# Substitutions in a minibinder against an HK97 gp10 family phage protein

Target, an HK97 gp10 family phage protein: MPIKHYEKYSEIVGEVTVKVDLSRFSEQFKRAQYELDGNVMNSMVPFMPMETGSFINVTRAHSSAVQGSGKVYAAYGPQGRFLYEGKGMVDEETGSPYARKGAKKVLVSQYGGKTNAKEYLAYTKNKHPAAQSHWFDAAKSADGDKWIKKAKQIAGGG

Starting minibinder: EGIMSKFLKSKGFSKNEIFLSYLYQAARLEKKFKNNPKKLERALKRLREAFGDAAKLPYFVFV

Structure prediction before any mutation:
């Protein structure tokens, strides 16, 4: 990695120097990442399907357990993937949407046997009228700029 | 891959740390050039080029 190229880039962008102060990055970046992870999880909630709230509560609990890591759970557990994708999946051996413990699953559209499982999920909208699949993408469209503004403010915009 | 993101990777920075470093630098430029929007736009463009894809929000959903 050419050192001259980095020095030239710093001069081109003015006072922008990639100066790594490990103690400063440790403090400001940990705080910014913690807030960013939390804001991402909170922004997804209105788009997640809600009946009892059990799925959302479990997903949030796992996100909270790793808050600050740059990881956010949009879903938790083997059934969470079905809900997130909005596509029906079935046990590859039985064709049931209620998969046996440890069973491998395939899309309904790819299952070769007989099944009554639906290819696409329908979400109840009683409590969350904006519920949809891919709720991270929906949250990012709605609040992504707000997430970045807040993280930038905390990281060093002061 | 941008030259600054490549440099920070070589120093052991994670993808998220590189993104936050990008945001930190962007915030500094905004403060420095708050009264010169044209210089700010050019500086921010060059900063994004130096970071490349690392200037994008790096979230991956987990299931």
């Amino acid at each position: 990695m050419p050192i001259k190229h980095y020095e030239k880039y710093s001069e081109i962008v003015g006072e922008v120097t990639v100066k790594v102060d490990l103690s400063r990055f440790s403090e400001q970046f940990k705080r910014a990442q913690y807030e960013l992870d939390g804001n991402v999880m909170n922004s997804m909630v209105p788009f997640m399907p809600m009946e009892t709230g059990s799925f959302i509560n479990v997903t949030r609990a796992h996100s909270s357990a790793v808050q600050g890591s740059g990881k956010v759970y949009a879903a938790y557990g083997p059934q969470g993937r079905f809900l997130y994708e909005g596509k029906g999946m079935v046990d590859e051996e039985t064709g049931s949407p209620y998969a046996r413990k440890g069973a491998k699953k395939v899309l309904v559209s790819q299952y070769g046997g007989k099944t009554n499982a639906k290819e696409y999920l329908a979400y109840t909208k009683n409590k969350h009228p904006a519920a949809q699949s891919h709720w991270f993408d929906a949250a990012k469209s709605a609040d992504g700029d707000k997430w970045i503004k807040k993280a930038k403010q905390i990281a060093g915009g002061g | 891959e941008g030259i600054m993101s490549k440099f920070l990777k070589s120093k052991g920075f994670s993808k998220n740390e590189i993104f936050l470093s990008y945001l930190y630098q962007a915030a500094r430029l905004e403060k420095k050039f708050k009264n010169n929007p044209k210089k700010l736009e050019r500086a921010l463009k060059r900063l994004r080029e130096a970071f490349g894809d690392a200037a994008k929000l790096p979230y991956f959903v987990f299931v």

All structures and binding outcomes here were predicted by computation, and none was measured.

## Step 1: Binder position 60

The first substitution was phenylalanine 60 to asparagine, in the binder's strand, where the ring only grazed the target's Val72. It was predicted to strengthen binding, and this design became the reference. Asn60 made no steady target contact, but the binder's Ala26 and Glu30 gained packing against target Lys152. A small polar residue may have suited a position where a hydrophobic ring had little to cover.

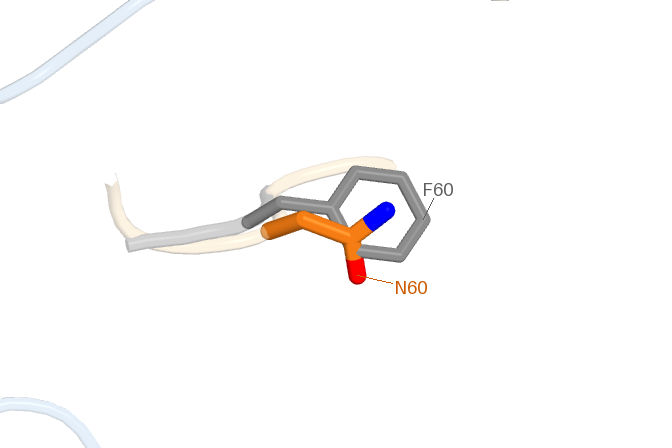
Phenylalanine 60 to asparagine, with the old side chain gray and the new one orange; target residues, blue in the close-ups, were too distant to draw here. These views use one predicted model apiece and draw its polar contacts as dashes; the text goes by what most predictions agree on, which may be fewer bonds.

## Step 2: Binder positions 13 and 23

This step paired phenylalanine 13 to tryptophan with leucine 23 to isoleucine. Phe13, in a loop, lay against target Lys4 and Leu22, while Leu23, in helix 2, rested on target Ala151 and Lys152. The pair came out behind in the prediction and was dropped. Trp13 kept only Leu22; Ile23 retained both partners and added Ile148. The binder's Leu57 also lost target Leu36. Either altered shape could have disturbed the fit.

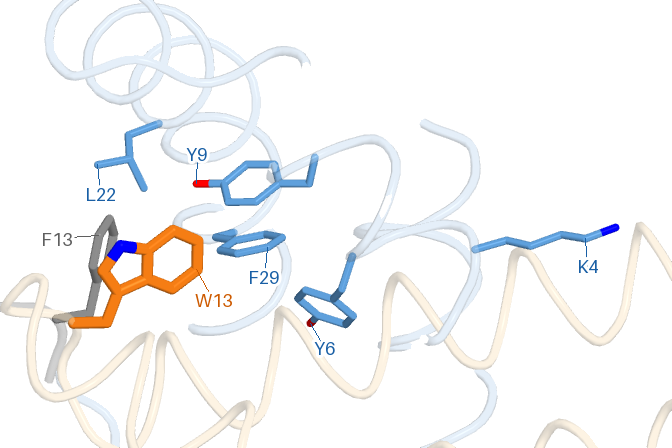
Phenylalanine 13 to tryptophan, with target Lys4, Leu22 and Phe29.

## Step 3: Binder position 23

Leucine 23 to tryptophan enlarged the side chain facing target Ala151 and Lys152. The substitution was predicted to diminish binding and was not kept. Trp23 reached Ile148 but left Ala151, and the binder's Ala26 and Glu30 stopped packing on Lys152. The large ring probably fitted less neatly against this target helix than leucine had.

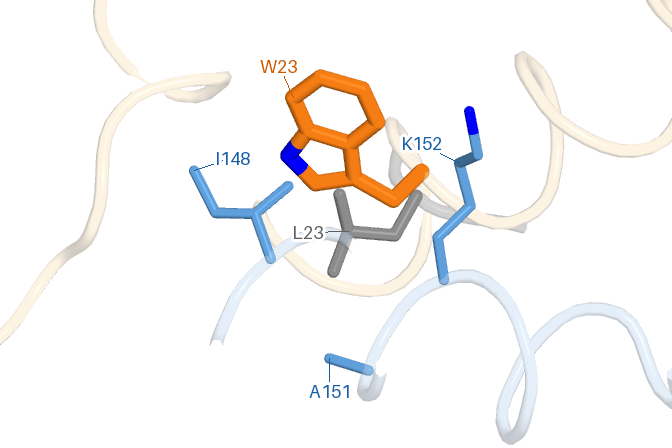
Leucine 23 to tryptophan, with target Ile148, Ala151 and Lys152.

## Step 4: Binder position 30

Glutamate 30 to isoleucine replaced a helix 2 residue that both lay against target Lys152 and formed a salt bridge with it. Binding was predicted to weaken, so the reference stood. Ile30 hardly reached the lysine, and the binder's Ala26 and Ala27 lost their contacts with it. The negative charge had probably helped hold that flexible, positive side chain against the binder.

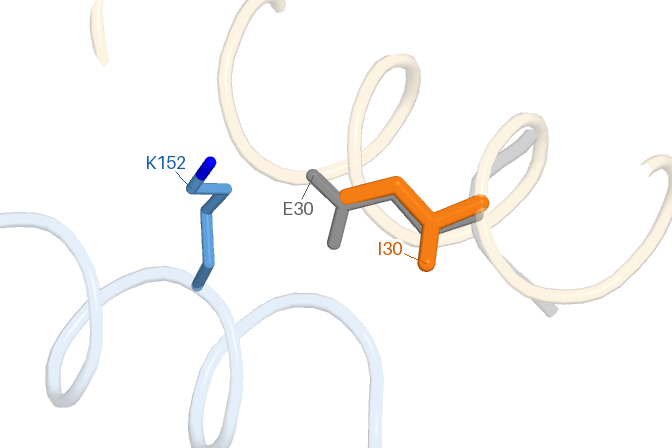
Glutamate 30 to isoleucine, with target Lys152.

## Step 5: Binder positions 47 and 63

Leucine 47 to methionine was combined with valine 63 to alanine. Leu47, in helix 3, touched target Val18, and the terminal Val63 sat among target Ala74, Ala75, Arg81 and Tyr84. Predicted binding was essentially unchanged, and neither substitution was retained. Met47 still met Val18, whereas Ala63 kept only Arg81. New contacts from the binder's Arg28 to the target's Thr17 backbone, and from binder Leu29 to target Val16, may have compensated.

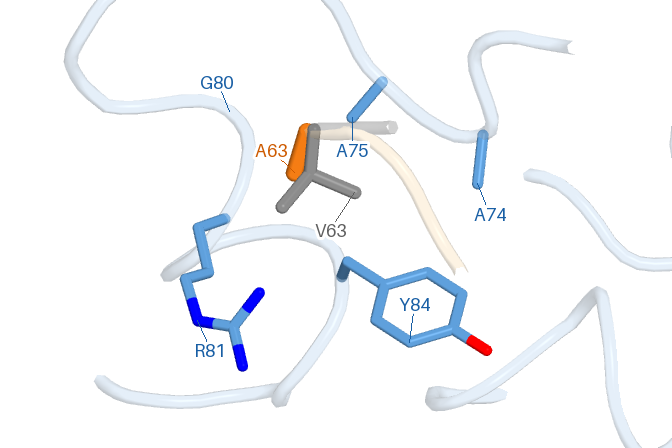
Valine 63 to alanine, with target Ala74, Ala75, Arg81 and Tyr84.

## Step 6: Binder positions 24 and 28

Helix 2 received tyrosine 24 to tryptophan and arginine 28 to methionine. Tyr24 nestled against target Phe25, Phe29 and Ala155, while Arg28 only brushed target Lys19. This design fell behind the reference in the prediction and was set aside. Trp24 exchanged Phe25 for Asp21, and Met28 reached target Gly156. Losing an aromatic partner may have been costly, although the two substitutions were not tested separately.

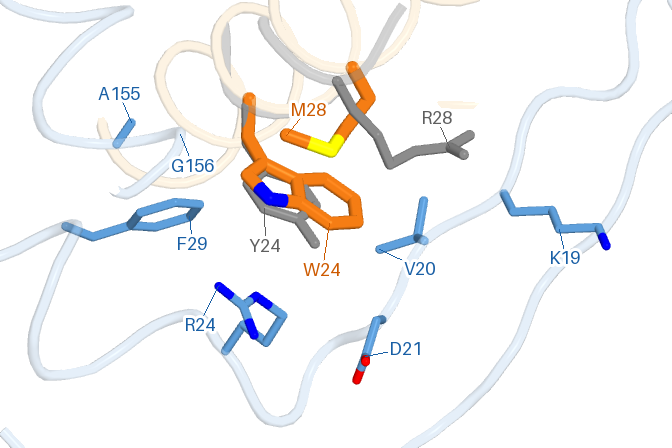
Tyrosine 24 to tryptophan and arginine 28 to methionine, with target Lys19, Asp21, Phe29, Ala155 and Gly156.

## Step 7: Binder position 24

Tyrosine 24 to isoleucine put an aliphatic residue at the site bordered by target Phe25, Phe29 and Ala155. It was predicted to weaken binding and was discarded. Like tryptophan, Ile24 kept Phe29 and Ala155 but missed Phe25, and the binder's Leu23 lost target Ala151. Gains elsewhere, including a hydrogen bond from binder Asn16 to target Gln33, did not make up the difference. Tyrosine seemed to have the shape needed to meet both phenylalanines.

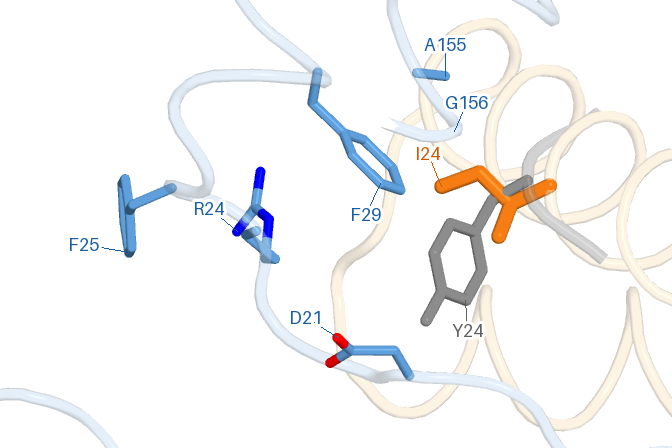
Tyrosine 24 to isoleucine, with target Phe25, Phe29 and Ala155.

## Step 8: Binder position 27

Alanine 27 to glutamate introduced an acid where helix 2 pressed against target Lys152. The variant came out behind in the prediction and went no further. Glu27 touched the lysine without forming a salt bridge, while the binder's Ala26 and Glu30 lost their packing on it. The close approach here probably favored a small side chain over an additional charge.

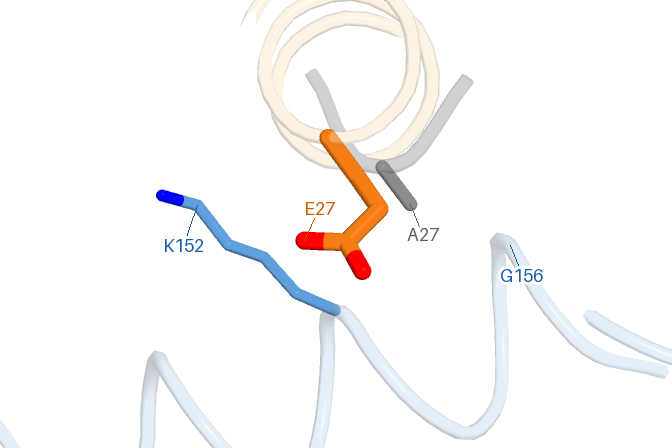
Alanine 27 to glutamate, with target Lys152 and Gly156.

## Step 9: Binder positions 20 and 30

Leucine 20 to isoleucine accompanied glutamate 30 to threonine. In helix 2, Leu20 contacted target Phe29 and Gln33, and Glu30 paired with target Lys152. Together they were predicted to diminish binding, and both were dropped. Ile20 traded Gln33 for Ala32, Thr30 offered Lys152 a hydrogen bond in place of the salt bridge, and the binder's Tyr24 lost Phe29. The missing charge echoed step 4, though Ile20 could also have contributed.

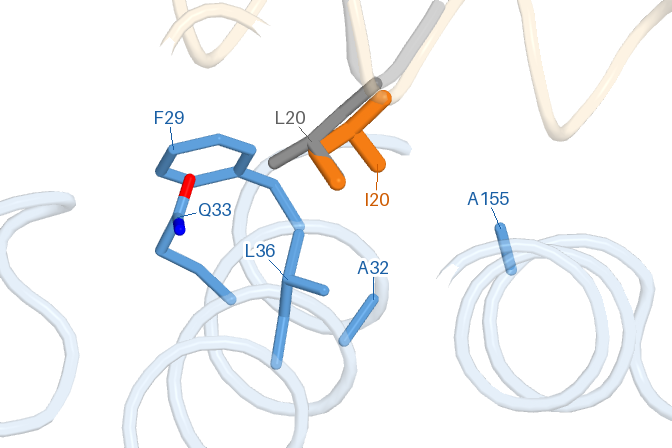
Leucine 20 to isoleucine, with target Phe29, Ala32 and Gln33.

## Step 10: Binder positions 16 and 23

The substitutions were asparagine 16 to threonine and leucine 23 to tyrosine, both in helix 2. Asn16 lightly touched target Gln33, Ser69 and Gly70, and Leu23 sat on target Ala151 and Lys152. The pair landed far behind in the prediction and was rejected. The complex could not be modelled with confidence, so no new contacts could be assigned. Poor accommodation of a ring at position 23 would agree with step 3, but Thr16 could not be excluded as a cause.

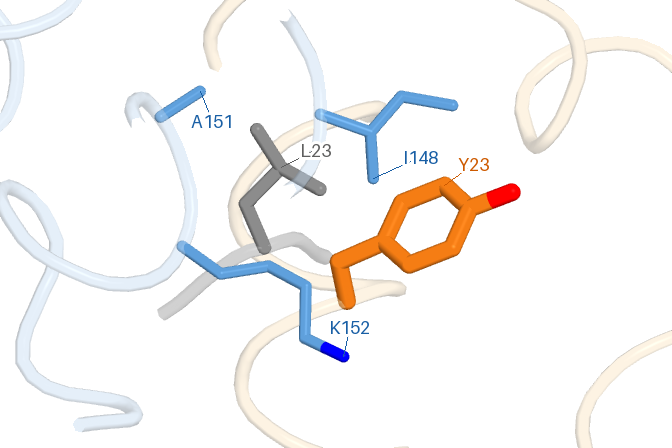
Leucine 23 to tyrosine, with target Ile148, Ala151 and Lys152.

## Step 11: Binder positions 19 and 26

Phenylalanine 19 to methionine was tried with alanine 26 to isoleucine. These helix 2 residues leaned on target Ile148 and Lys152, respectively. Binding was predicted to weaken sharply, leaving the reference in place. Met19 lost Ile148 and only skimmed Leu36; Ile26 still touched Lys152, but the binder's Glu30 no longer packed there. Removing the ring or adding a branched hydrophobic residue near the lysine may have hurt, although these modest contact changes did not explain so large a drop.

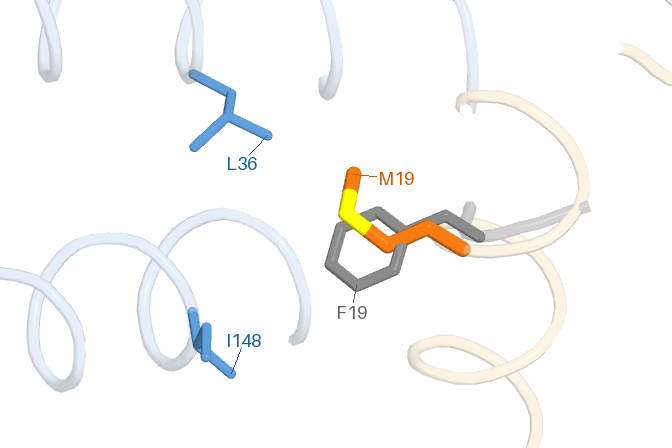
Phenylalanine 19 to methionine, with target Leu36 and Ile148.

## Step 12: Binder position 46

Arginine 46 to phenylalanine changed a helix 3 residue resting on target Val13. The prediction put it about level with the reference, and it was not adopted. Phe46 settled on Gly14 and Val16 instead, and the binder's Leu29 also reached Val16. One nonpolar contact apparently served about as well as another along this stretch of the target.

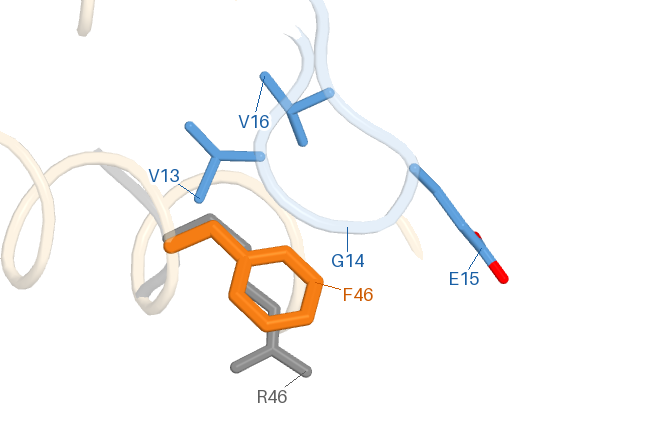
Arginine 46 to phenylalanine, with target Val13, Gly14 and Val16.

## Step 13: Binder positions 43 and 46

Helix 3 took alanine 43 to arginine and arginine 46 to lysine. Ala43 had marginal contact with target Val16, and Arg46 lay on target Val13. The combination was predicted to diminish binding and was left out. Arg43 remained barely in touch with Val16, while Lys46 moved to target Glu15 and formed a salt bridge. The contacts gave no clear reason for the decline, but an added charge pair evidently did not guarantee a gain.

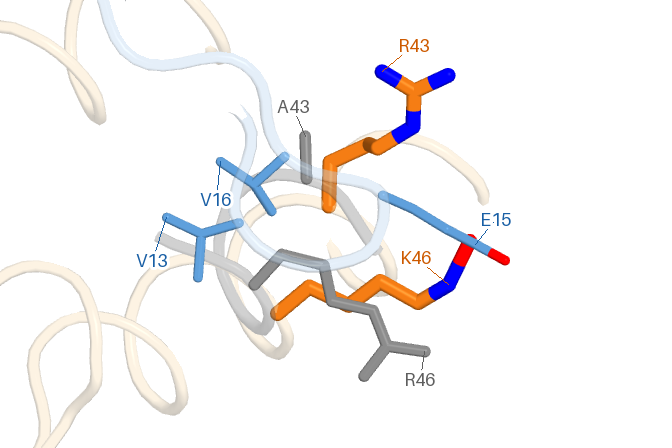
Alanine 43 to arginine and arginine 46 to lysine, with target Val13, Glu15 and Val16.

## Step 14: Binder position 62

Phenylalanine 62 to tryptophan enlarged a strand residue that packed against target Tyr73 and shared a backbone hydrogen bond with Ala74. Predicted binding scarcely moved, so phenylalanine stayed. Trp62 added packing on Lys71 and backbone hydrogen bonds with Val72 and Ala75. Losses elsewhere, between binder Glu30 and target Lys152 and between binder Leu57 and target Leu36, may have offset the fuller strand pairing.

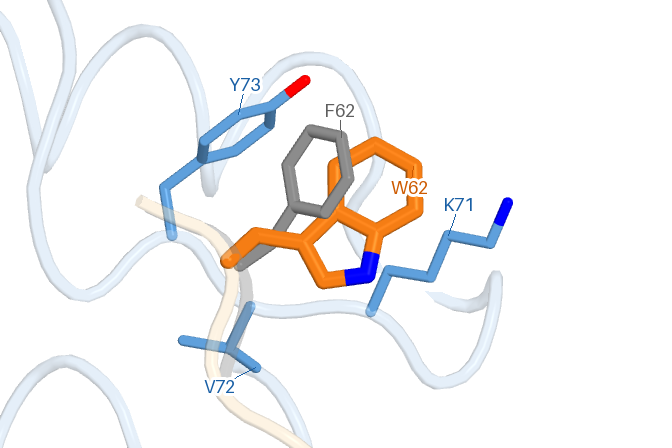
Phenylalanine 62 to tryptophan, with target Lys71, Val72 and Tyr73.

## Step 15: Binder position 46

Arginine 46 to tyrosine returned to the helix 3 contact with target Val13. It came out neither ahead nor behind in the prediction and was not carried forward. Tyr46 shifted onto Val16, much as phenylalanine had, again suggesting that a ring there merely exchanged one modest contact for another.

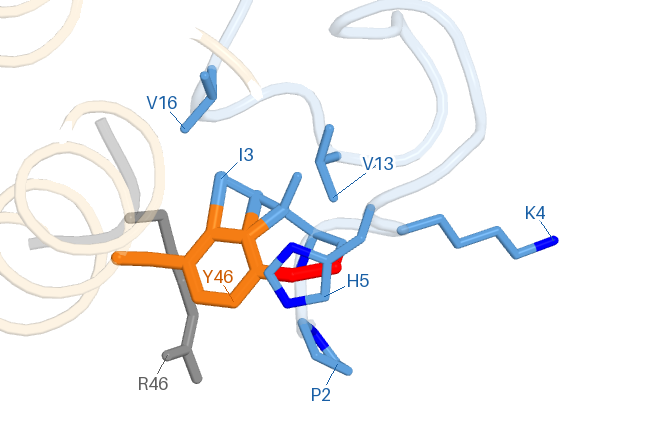
Arginine 46 to tyrosine, with target Val13 and Val16.

## Step 16: Binder positions 42 and 62

Arginine 42 to glutamine was joined by phenylalanine 62 to isoleucine. Arg42, in helix 3, formed a salt bridge with target Glu15; Phe62 touched target Tyr73 and bonded to the Ala74 backbone. The pair was predicted to boost binding and became the reference.

Gln42 had no lasting target contact. Ile62 packed on Lys71 and Tyr73, with backbone hydrogen bonds to Val72, Ala74 and Ala75. Isoleucine's preference for strands may have helped. However, tryptophan had made the same contacts without a predicted gain, and the share due to Gln42 remained unknown.

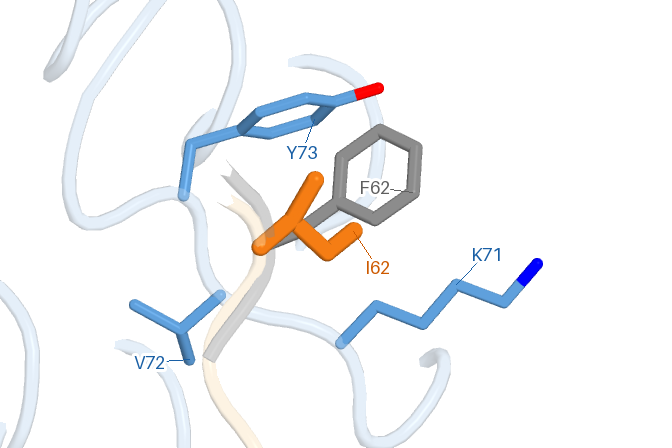
Phenylalanine 62 to isoleucine, with target Lys71, Val72 and Tyr73.

## Step 17: Binder position 19

Phenylalanine 19 to asparagine replaced a helix 2 ring that, in the current reference, only lightly touched target Leu36 and Ile148. The design came out behind in the prediction, and Phe19 was retained. Asn19 made no steady target contact. Despite some gains elsewhere, binder Leu23 lost target Ala151 and binder Leu57 lost target Lys140. The ring may have supported the surrounding hydrophobic packing, which would also fit step 11.

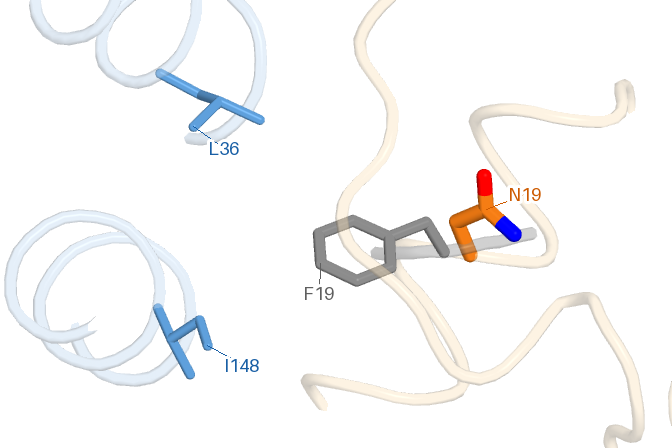
Phenylalanine 19 to asparagine, with target Leu36 and Ile148.

## Step 18: Binder positions 26 and 59

Alanine 26 to serine was combined with tyrosine 59 to isoleucine. Ala26, in helix 2, no longer had a steady target contact. Tyr59, in the loop before the strand, hydrogen-bonded to target Gln33 and Asp37 and packed against Leu36, Asp37, Val40, Gly70, Val72 and Phe136. This design came out ahead in the prediction and took over as the reference.

Ser26 just reached target Lys152. Ile59 gave up the hydrogen bonds but kept Leu36, Val40, Gly70 and Val72. Meanwhile, binder Phe19 packed on target Ile148, and binder Asn16 bonded to the target's Ser69 backbone. A compact hydrophobic residue may have let the binder seat better, although Ser26 could have shared in the gain.

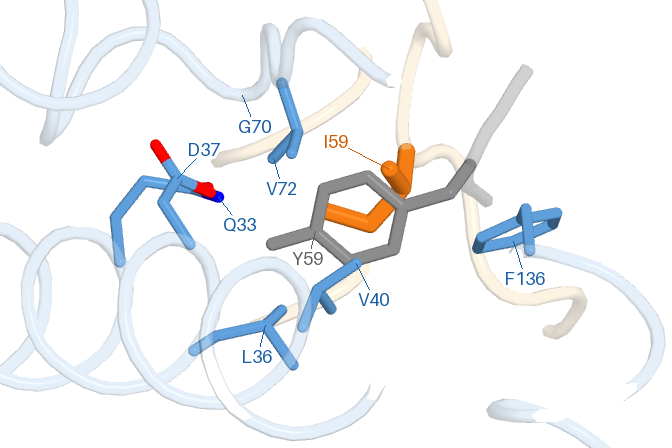
Tyrosine 59 to isoleucine, with target Gln33, Leu36, Asp37, Val40, Gly70, Val72 and Phe136.

## Step 19: Binder positions 26 and 28

Serine 26 to glutamate was paired with arginine 28 to asparagine, both in helix 2. Ser26 grazed target Lys152, and Arg28 had no consistent target partner. The prediction showed no appreciable change in binding, and the reference was kept. Glu26 packed on Lys152 and formed a salt bridge, while Asn28 also lacked a steady contact. With the binder's Glu30 already paired to that lysine, a second acid may have had little to add.

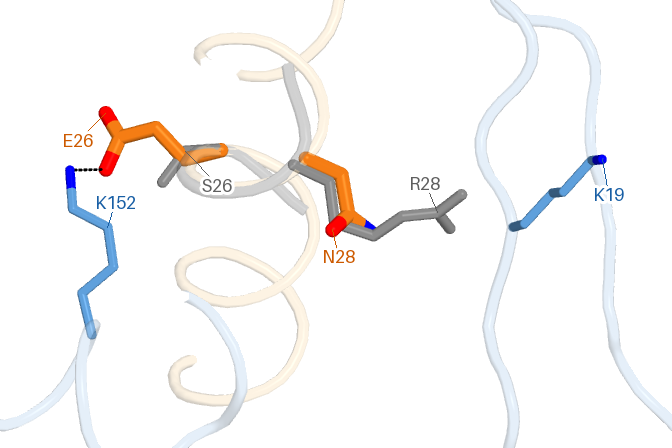
Serine 26 to glutamate and arginine 28 to asparagine, with target Lys19 and Lys152.

## The final design and the target's preferences

The best design was the reference from step 18: EGIMSKFLKSKGFSKNEIFLSYLYQSARLEKKFKNNPKKLEQALKRLREAFGDAAKLPINVIV

It carried Ser26, Gln42, Ile59, Asn60 and Ile62, had a confidently modelled interface, and came out far ahead of the start in the prediction.

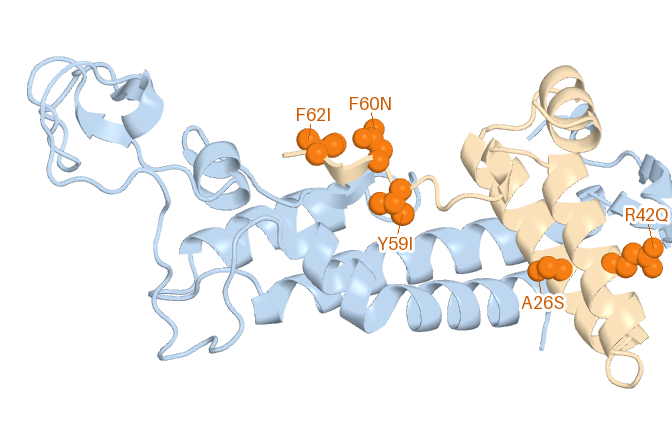
The final complex, with the target pale blue, the binder pale orange and the side chains that differed from the start as orange spheres.

The predictions favored a closely fitted helix 2 on the binder. That meant aromatic Phe19 near target Ile148, Leu20 on Phe29, Leu23 on Ala151 and Lys152, and Tyr24 against both Phe25 and Phe29. Target Lys152 was best served by a small residue at binder position 27 and an acid at position 30.

They also favored a binder strand paired through its backbone with target Gly70, Val72 and Ala74. Binder Leu57 and Ile59 supplied hydrophobic packing around target Leu36, and Val61 met target Phe136. Polar asparagine outdid phenylalanine at position 60. Isoleucine suited positions 59 and 62, though each was tested only alongside another substitution.

The changes to avoid, by these predictions, were rings at binder position 23, replacement of Phe19 or Tyr24, glutamate at 27 and loss of the charge at 30. Rings at 46 and new salt bridges from 26 or 46 brought no gain in the designs tried. Overall, the predictions favored well-fitted hydrophobic side chains, a paired strand and one well-placed acid over added bulk or charge.